The target is Arabidopsis thaliana MA3 domain-containing translation regulatory factor 3 (MI domain): RFKEDIVTIIHEYFNSDDIPELIRSLEDLGAPEYNPIFLKKLITLALDRKNHEKEMASVLLSSLHIEMFTTEDVADGFVMLLESAEDTALDILDASNELALFLARAVIDDVLAPFNLEEISS

The starting antibody Fv, with heavy (HC) and light (LC) chains each numbered sequentially: VH: QVQLVQSGAEVKKPGASVKVSCKAFGYTFTRYVLHWVRQAPGQGLEWVGWIYPERGKTKYAQKFQGRVTMTRDTSISTAYMELSRLRSDDTAVYYCARFIVTNDYGGFDVWGQGTMVTVSS VL: DIQMTQSPSSVSASVGDRVTIACRASQDISDDLNWYQQRPGKAPQLLIYAADTLESGVPSRFSGSGSGTDFTLTINSLQPEDFATYYCQQDGSLPYTFGGGTKLEIK

The predicted pose of the binder on its target:
């Protein structure tokens, strides 16, 4: 159910560009152990969208890191995403290149430290 | 070596408060959500709430809202649950448990040994 | 809240027997179902998560199956250490809820 609700919240965000509302919805779910899964779903759904929604996803990650997510939540989410992309690479063209761009953006935005890249790439 | 160690049994009178501690060993205390679950004698398990130690955020089951407070001291890797205005039906073993999410699925992978709280007049 | 119903409430069996325990959710929880073993006087221990995945260190005689609302824990060739109470638990939504338990007793 959390996983279904996360997807709904992300779709609503892509339609509304309303970060405060997304944060409120996520707080209402009340399961911070799923924060890494939220990141995984956010980026996965953004990969099927246009550049505008991809930018919205990166902006949201920065806001979530400030408000709710730890750096460890973000790092764990990227690890899960990369493991999943390896299993499903045939379903999403250029997935590894696009994931690398999201990862680089997270470092640029200070959502991840360069040190975290060692953890993620291992 | 990953371990949660809880404080000892308590006997309380109705109307009193109890504070149970839960100390973490062998893992980074602040990385995982810690839950509290209780079990009345001869009964099943009931979720009380969680604390996320990194920022101290909490969520409580509606039944306990207003009577339970969960805190932590990250310098000693210890979580606390305080339950106030005790009644006889709060008599239970109180467990702390770590919730971990692996490969998109979760579970309570580590439990404390439990703390018996007895409320009797 | 999602209600979790276990059956039977108790079962008597002998070492070497095969035992099956059922768990039913009041609404669809997909595969967000865990199983725990609790020995008398001890805390529960995670056996199975995601309905069918064994936790590390759990013997292969334990297996789980099911999806949606109906779930099963099976223990093949019971050992003396398997006599305990077993609980299912859903983690698809808060509050996390547990079944009422199935006590497995020696015959």
């Amino acid at each position: 159910r959390f996983k279904e609700d996360i997807v709904t919240i992300i779709h609503e965000y892509f339609n509304s560009d309303d970060i405060p509302e997304l944060i409120r919805s996520l707080e209402d779910l009340g399961a911070p152990e799923y924060n890494p899964i939220f990141l995984k779903k956010l980026i996965t759904l953004a990969l099927d969208r246009k550049n505008h929604e991809k930018e919205m996803a990166s902006v949201l990650l920065s806001s979530l890191h400030i408000e709710m997510f730890t750096t460890e939540d973000v790092a764990d989410g990227f690890v899960m995403l990369l493991e999943s992309a390896e299993d499903t690479a045939l379903d999403i063209l250029d997935a590894s290149n696009e994931l690398a761009l999201f990862l680089a953006r997270a470092v640029i935005d200070d959502v991840l430290a360069p040190f975290n890249l060692e953890e993620i790439s291992s | 070596q990953v371990q949660l160690v809880q404080s000892g049994a308590e006997v309380k009178k109705p109307g009193a408060s109890v504070k149970v501690s839960c100390k973490a060993f062998g893992y980074t205390f602040t990385r995982y959500v810690l839950h509290w679950v209780r079990q009345a004698p001869g009964q099943g398990l009931e979720w009380v709430g969680w604390i996320y130690p990194e920022r101290g955020k909490t969520k409580y089951a509606q039944k306990f809202q207003g009577r339970v407070t969960m805190t932590r001291d990250t310098s000693i890797s210890t979580a606390y649950m305080e339950l106030s205005r005790l009644r006889s039906d709060d008599t239970a073993v109180y467990y702390c448990a770590r919730f971990i999410v692996t490969n998109d699925y979760g579970g309570f992978d580590v439990w404390g040994q439990g703390t018996m709280v007895t409320v009797s007049s | 809240d999602i209600q979790m119903t276990q059956s039977p409430s108790s079962v008597s069996a002998s070492v070497g027997d095969r035992v099956t325990i059922a768990c039913r959710a009041s609404q669809d929880i997909s595969d967000d179902l865990n199983w725990y073993q609790q020995r008398p006087g001890k805390a529960p221990q995670l056996l199975i998560y995601a309905a069918d995945t064994l936790e590390s260190g759990v013997p292969s005689r334990f297996s789980g199956s099911g999806s949606g609302t109906d779930f099963t824990l099976t223990i093949n060739s019971l050992q003396p250490e398997d006599f305990a109470t077993y609980y299912c638990q859903q983690d698809g939504s808060l509050p996390y809820t547990f079944g009422g338990g199935t006590k497995l007793e020696i015959k």

Nothing here is measured experimentally; all structures and binding effects are computational predictions.

The first variant is LC G92A, in CDR-L3, where glycine makes a backbone-to-backbone hydrogen bond with target Phe2. The mutation is predicted to be affinity-neutral. Alanine keeps that bond, and its methyl group appears to be tolerated. The starting design remains the baseline.

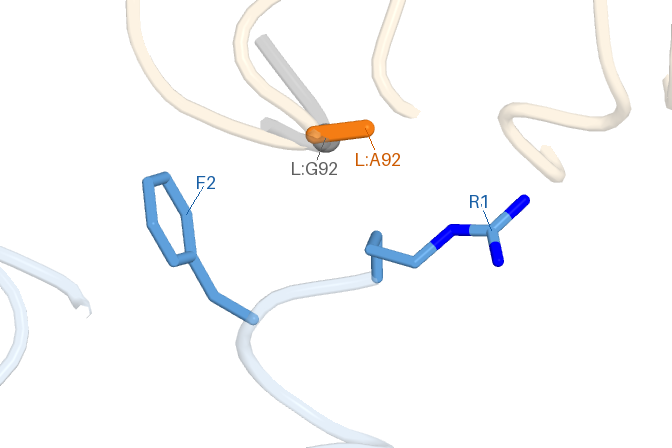
LC G92A beside target Arg1 and Phe2, with the old residue gray, the new one orange and the target's residues blue. Each close-up shows one of several predicted models, with close polar atoms joined by dashes; some don't hold up in repeat predictions, and the text doesn't count them.

HC Y52H/LC S93Q alters two loops. In CDR-H2, Tyr52 rests against target Pro32 and Thr70 and hydrogen-bonds to Asp73, while LC Ser93 only grazes target Arg1 and Phe2. When the pair is modeled, the complex is about as stable as before. Histidine retains only the Pro32 contact and glutamine stays peripheral. The contacts do not explain why the losses cost so little.

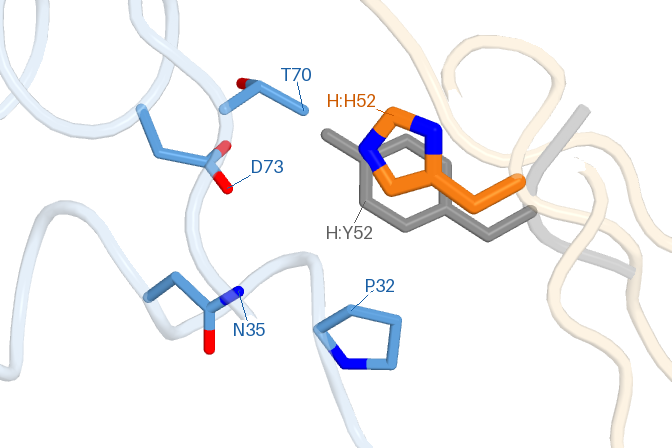
HC Y52H with target Pro32, Asn35, Thr70 and Asp73.

In HC V101I/LC D91N, the original CDR-H3 valine lies against target Glu33, Tyr34 and Ile37, and the aspartate's backbone hydrogen-bonds to target Tyr34. The prediction is better binding, and both mutations enter the baseline. Isoleucine trades target Glu33 for Met80, while asparagine keeps the backbone bond. Fuller hydrophobic packing may help, as may removing a negative charge near an acidic surface; the two cannot be separated here.

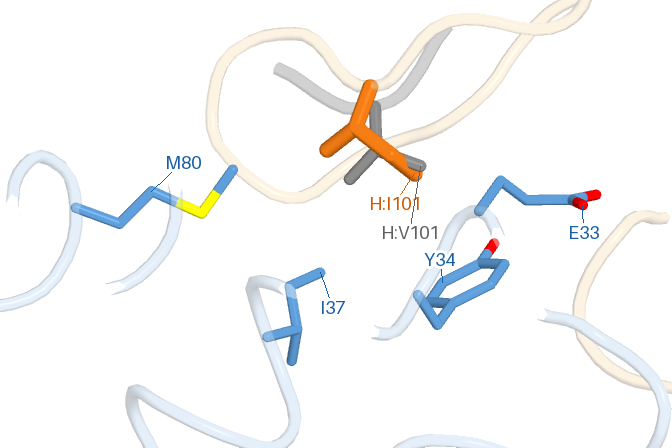
HC V101I with target Glu33, Tyr34, Ile37 and Met80.

HC Y52H alone again replaces the tyrosine that meets target Pro32, Thr70 and Asp73. Its computed interface is likely equal to the baseline's, and it is not adopted. Histidine once more touches only Pro32, suggesting that a ring in this place matters more than the hydrogen bond to Asp73.

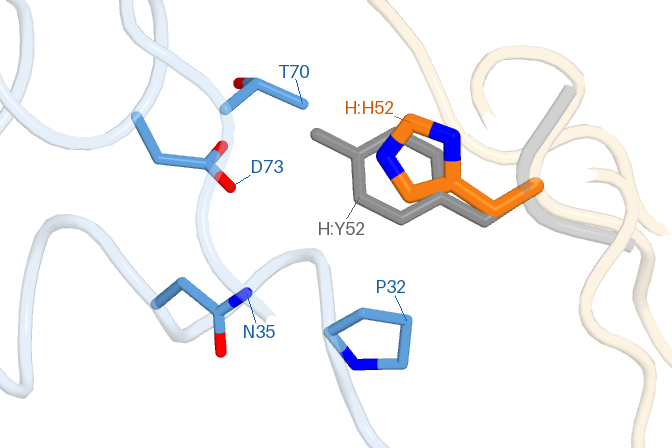
HC Y52H near target Pro32, Asn35, Thr70 and Asp73.

LC G92A/Y96R changes the glycine bonded to target Phe2 and a CDR-L3 tyrosine that contacts Phe2 and hydrogen-bonds to target Glu33. The pair is predicted to be affinity-enhancing and joins the baseline. Alanine preserves the backbone bond, and arginine forms a salt bridge with Glu33. Since G92A alone is neutral in the starting design, the new charge pair is probably the main contributor.

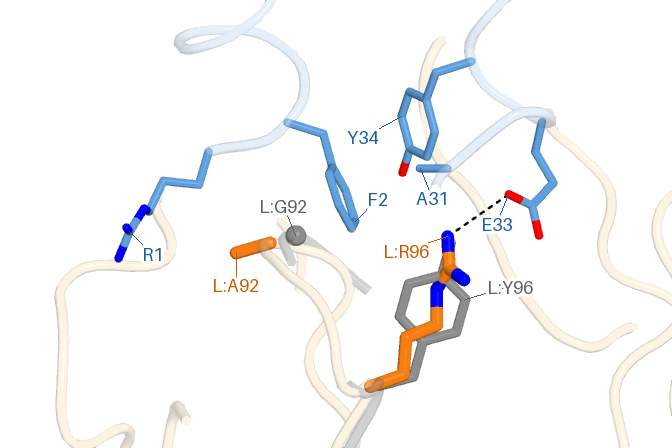
LC G92A/Y96R with target Arg1, Phe2, Glu33 and Tyr34.

HC Y32R/LC S93Q replaces a CDR-H1 tyrosine with no persistent target contact and a serine that skims target Phe2. In the model, the complex is destabilized. HC Arg32 gains a salt bridge with target Asp76, and glutamine remains marginal. HC Glu54 now lies near target Glu72, so repulsion may offset the gain, though the cause is uncertain.

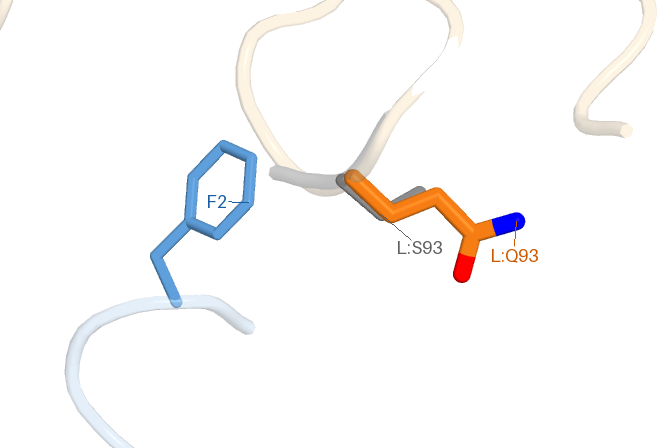
LC S93Q beside target Phe2.

LC N91D/R96Y restores two starting residues. LC Asn91 only brushes target Phe2 and Tyr34, whereas LC Arg96 pairs with target Glu33. The computed verdict is worse binding. Aspartate regains its backbone bond to Tyr34, and tyrosine contacts Phe2 and hydrogen-bonds to Glu33, but the salt bridge is gone. Both changes make the loop more negative, which plausibly suits Glu33 poorly.

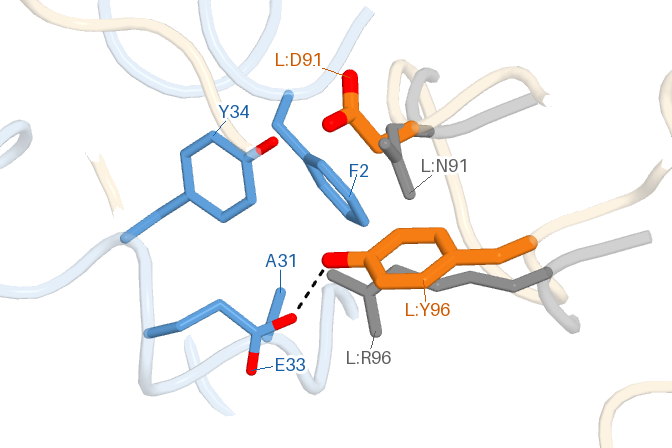
LC N91D/R96Y with target Phe2, Ala31, Glu33 and Tyr34.

HC G106Y/LC A92I enlarges a CDR-H3 glycine at the edge of target Tyr34 and the alanine bonded to target Phe2. The predicted interface is likely far worse than the baseline's. The antibody cannot be placed reliably, so no new contacts can be assigned. Crowding by either side chain is a possible cause.

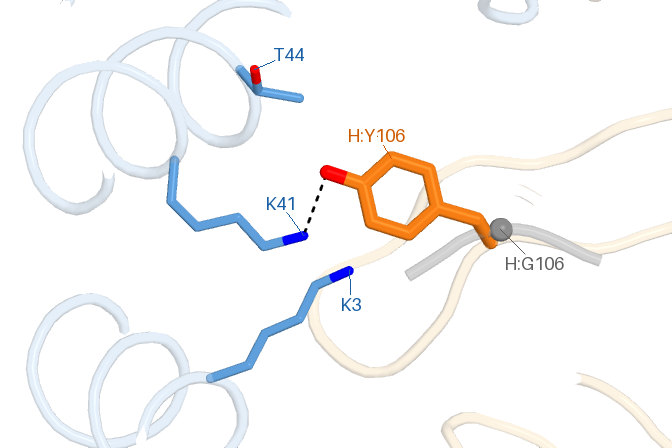
HC G106Y with target Lys3, Lys41 and Thr44, the baseline superimposed on the variant's pose.

LC A92I alone replaces the same alanine, with its backbone bond to target Phe2. It is predicted to be affinity-reducing. Isoleucine keeps the bond and adds contact with target Arg1, so the contacts do not show the cost; a branched side chain may fit this loop poorly. The milder loss suggests that HC G106Y contributes to the preceding result.

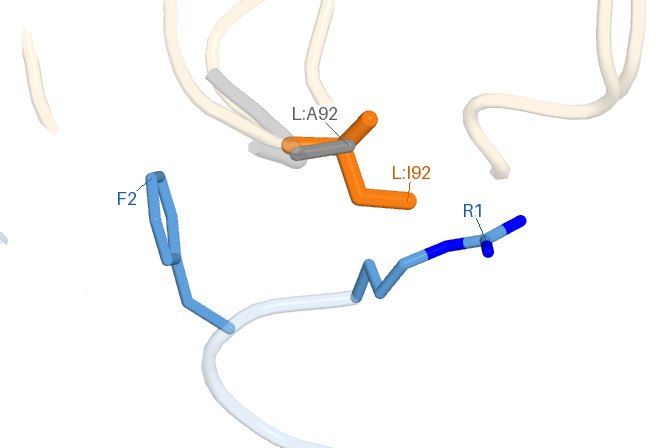
LC A92I beside target Arg1 and Phe2.

LC A92P puts proline where the backbone bonds to target Phe2. When it is modeled, the complex is greatly destabilized. Proline touches target Arg1 but loses the bond, and LC Leu94 also loses contact with Phe2. Proline has no amide hydrogen and restricts backbone geometry, either of which could disrupt this pairing.

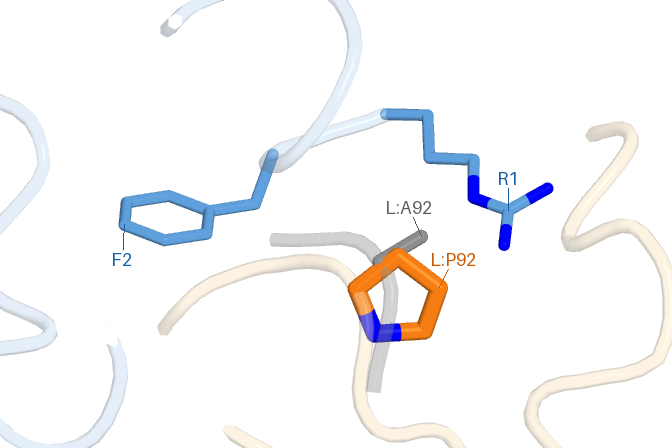
LC A92P beside target Arg1 and Phe2.

HC F99H/LC D32Q changes a CDR-H3 phenylalanine lying against target Glu33 and a CDR-L1 aspartate salt-bridged to target Lys3. The prediction is far worse binding, and no dependable binding geometry emerges. Loss of nonpolar packing, of the charge pair, or of both could be responsible.

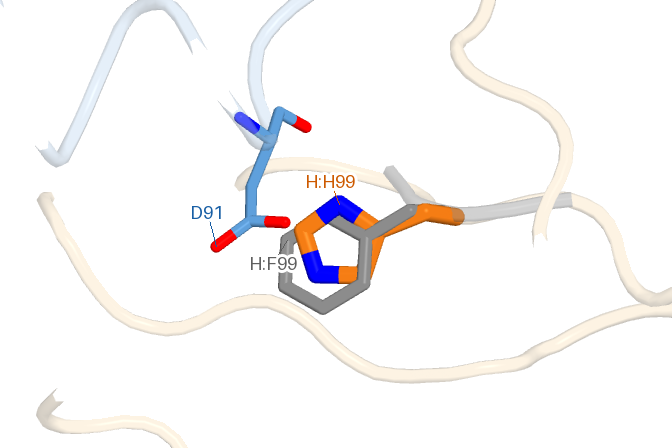
HC F99H with target Asp91, the baseline superimposed on the variant's pose.

LC A92W substitutes tryptophan for the alanine bonded to target Phe2. The computed interface is likely worse than the baseline's. Tryptophan lies against target Arg1 and Glu4, but the backbone bond disappears, as does the salt bridge from HC Arg31 to target Asp76. As with isoleucine, extra bulk seems to cost more than the added contact returns.

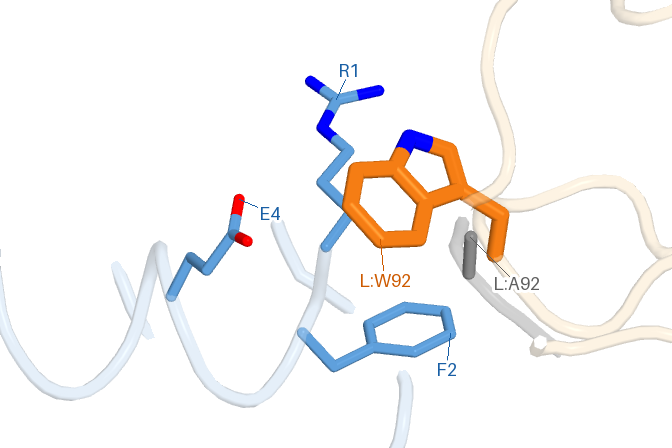
LC A92W with target Arg1, Phe2 and Glu4.

HC F99Y adds a hydroxyl to the ring that rests on target Glu33. The mutation is predicted to reduce affinity. The antibody shifts on the target: tyrosine meets target Gly30, and HC Arg31 leaves target Glu72 and Asp76 for Glu33. The original arrangement apparently has little room for a polar group at the ring's tip.

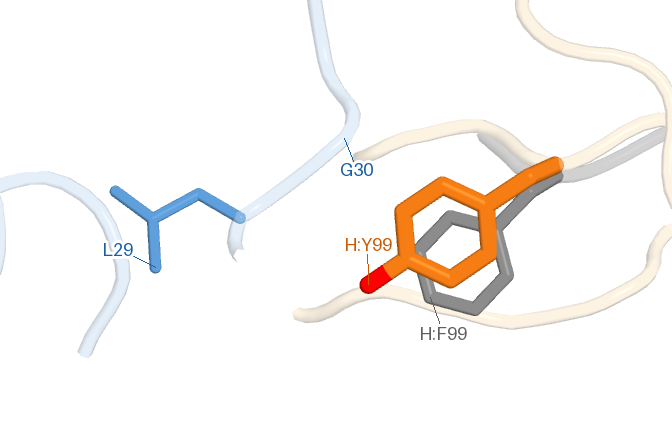
HC F99Y with target Leu29 and Gly30, the baseline superimposed on the variant's pose.

LC A92G removes the methyl group from the residue bonded to target Phe2. The modeled complex is slightly destabilized, so alanine stays. Glycine keeps the bond but may leave the loop more flexible. Given the neutral exchange in the starting design, alanine's advantage appears small and dependent on context.

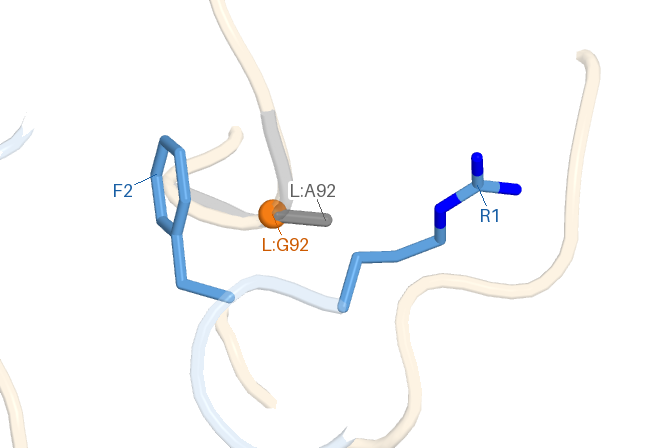
LC A92G beside target Arg1 and Phe2.

HC R55L replaces a CDR-H2 arginine that hydrogen-bonds to the backbone of target His65, Ile66 and Phe69. The computed verdict is better binding, and the mutation joins the baseline. Leucine nestles against target Met68 and Thr70, while HC Tyr52 gains a hydrogen bond to Thr70. Nonpolar packing may be worth more here than bonds from a flexible arginine that must compete with water.

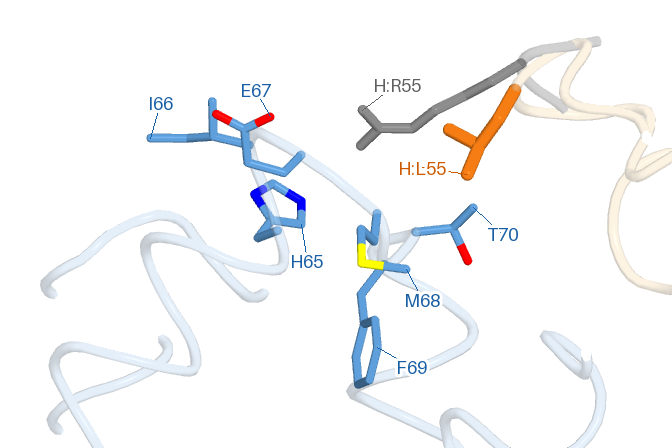
HC R55L with the target segment from His65 to Thr70.

HC Y52L/LC D32W changes the tyrosine contacting target Pro32, Thr70 and Asp73 and the aspartate now paired with both target Arg1 and Lys3. The predicted interface is likely far worse than the baseline's, with no trustworthy placement of the antibody. Losing the ring, or exchanging a complementary charge for bulk, could explain this, but neither mutation is isolated.

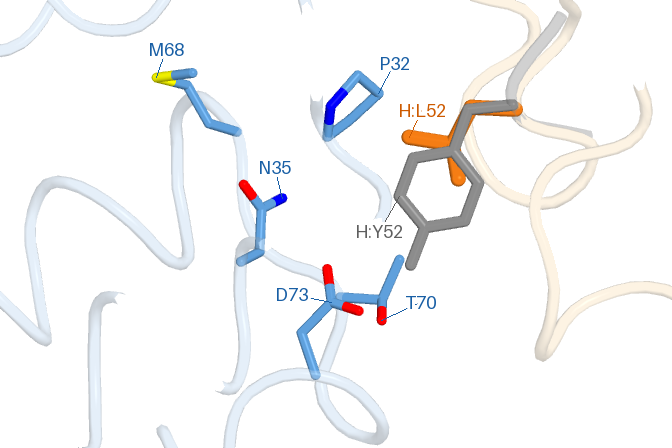
HC Y52L with target Pro32, Met68, Thr70 and Asp73.

HC L55R/LC N91S replaces the leucine against target Met68 and Thr70 and the asparagine that grazes target Phe2 and Tyr34. The pair is predicted to be strongly affinity-reducing. Arginine recovers its bonds to the target backbone and serine's backbone bonds to Tyr34, but HC Tyr52 loses its bond to Thr70. Giving up leucine probably explains part of the drop, and serine may add to it.

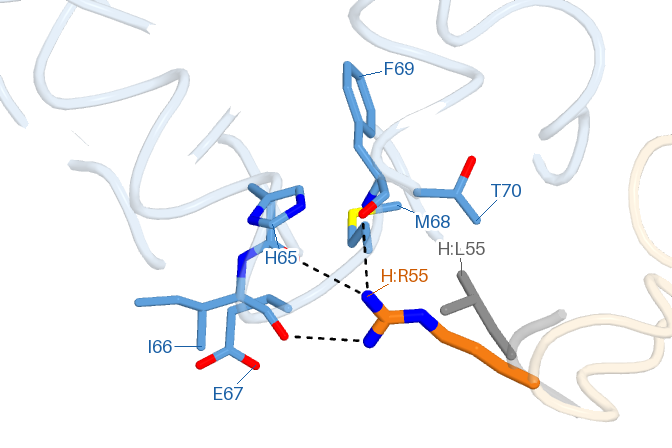
HC L55R with the target segment from His65 to Thr70.

The best design carries HC R55L/V101I and LC D91N/G92A/Y96R and is predicted to bind far better than the start: VH: QVQLVQSGAEVKKPGASVKVSCKAFGYTFTRYVLHWVRQAPGQGLEWVGWIYPELGKTKYAQKFQGRVTMTRDTSISTAYMELSRLRSDDTAVYYCARFIITNDYGGFDVWGQGTMVTVSS VL: DIQMTQSPSSVSASVGDRVTIACRASQDISDDLNWYQQRPGKAPQLLIYAADTLESGVPSRFSGSGSGTDFTLTINSLQPEDFATYYCQQNASLPRTFGGGTKLEIK

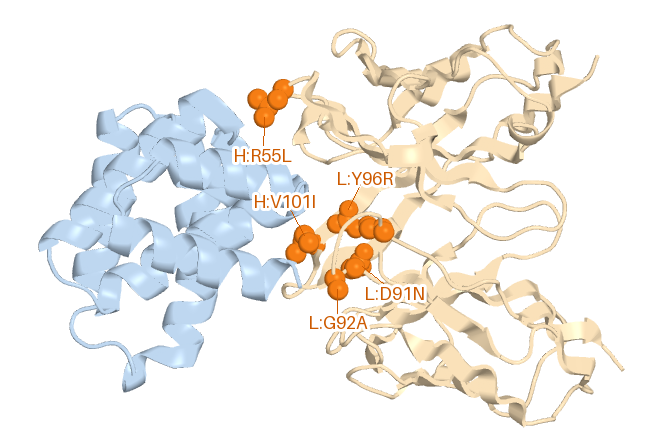
The whole final complex, with the target pale blue, the antibody pale orange and the side chains that differ from the start as orange spheres.

The predictions favor a binder that surrounds target Glu33, with a positive charge at LC Arg96, a hydrogen bond from HC His35, and nonpolar packing from HC Val33, Phe99 and Ile101. In CDR-H2, they favor leucine at HC 55 against target Met68 and Thr70, and accept either tyrosine or histidine at HC 52, which joins HC Trp50 on target Pro32. LC 92 is best kept small, preferably alanine, with its backbone bonded to target Phe2. Charge pairs complete the modeled interface: LC Asp32 with target Arg1 and Lys3, HC Asp104 with target Lys40, and HC Arg31 with target Asp76, although none is tested alone.

The predictions disfavor proline or bulky residues at LC 92 and tyrosine at HC 99. Enlarging HC Gly106, replacing LC Asp32 and removing the ring at HC 52 also look risky, on the evidence of paired mutations only. Added contacts alone do not ensure better predicted binding, as several variants gain one and still fall behind the baseline.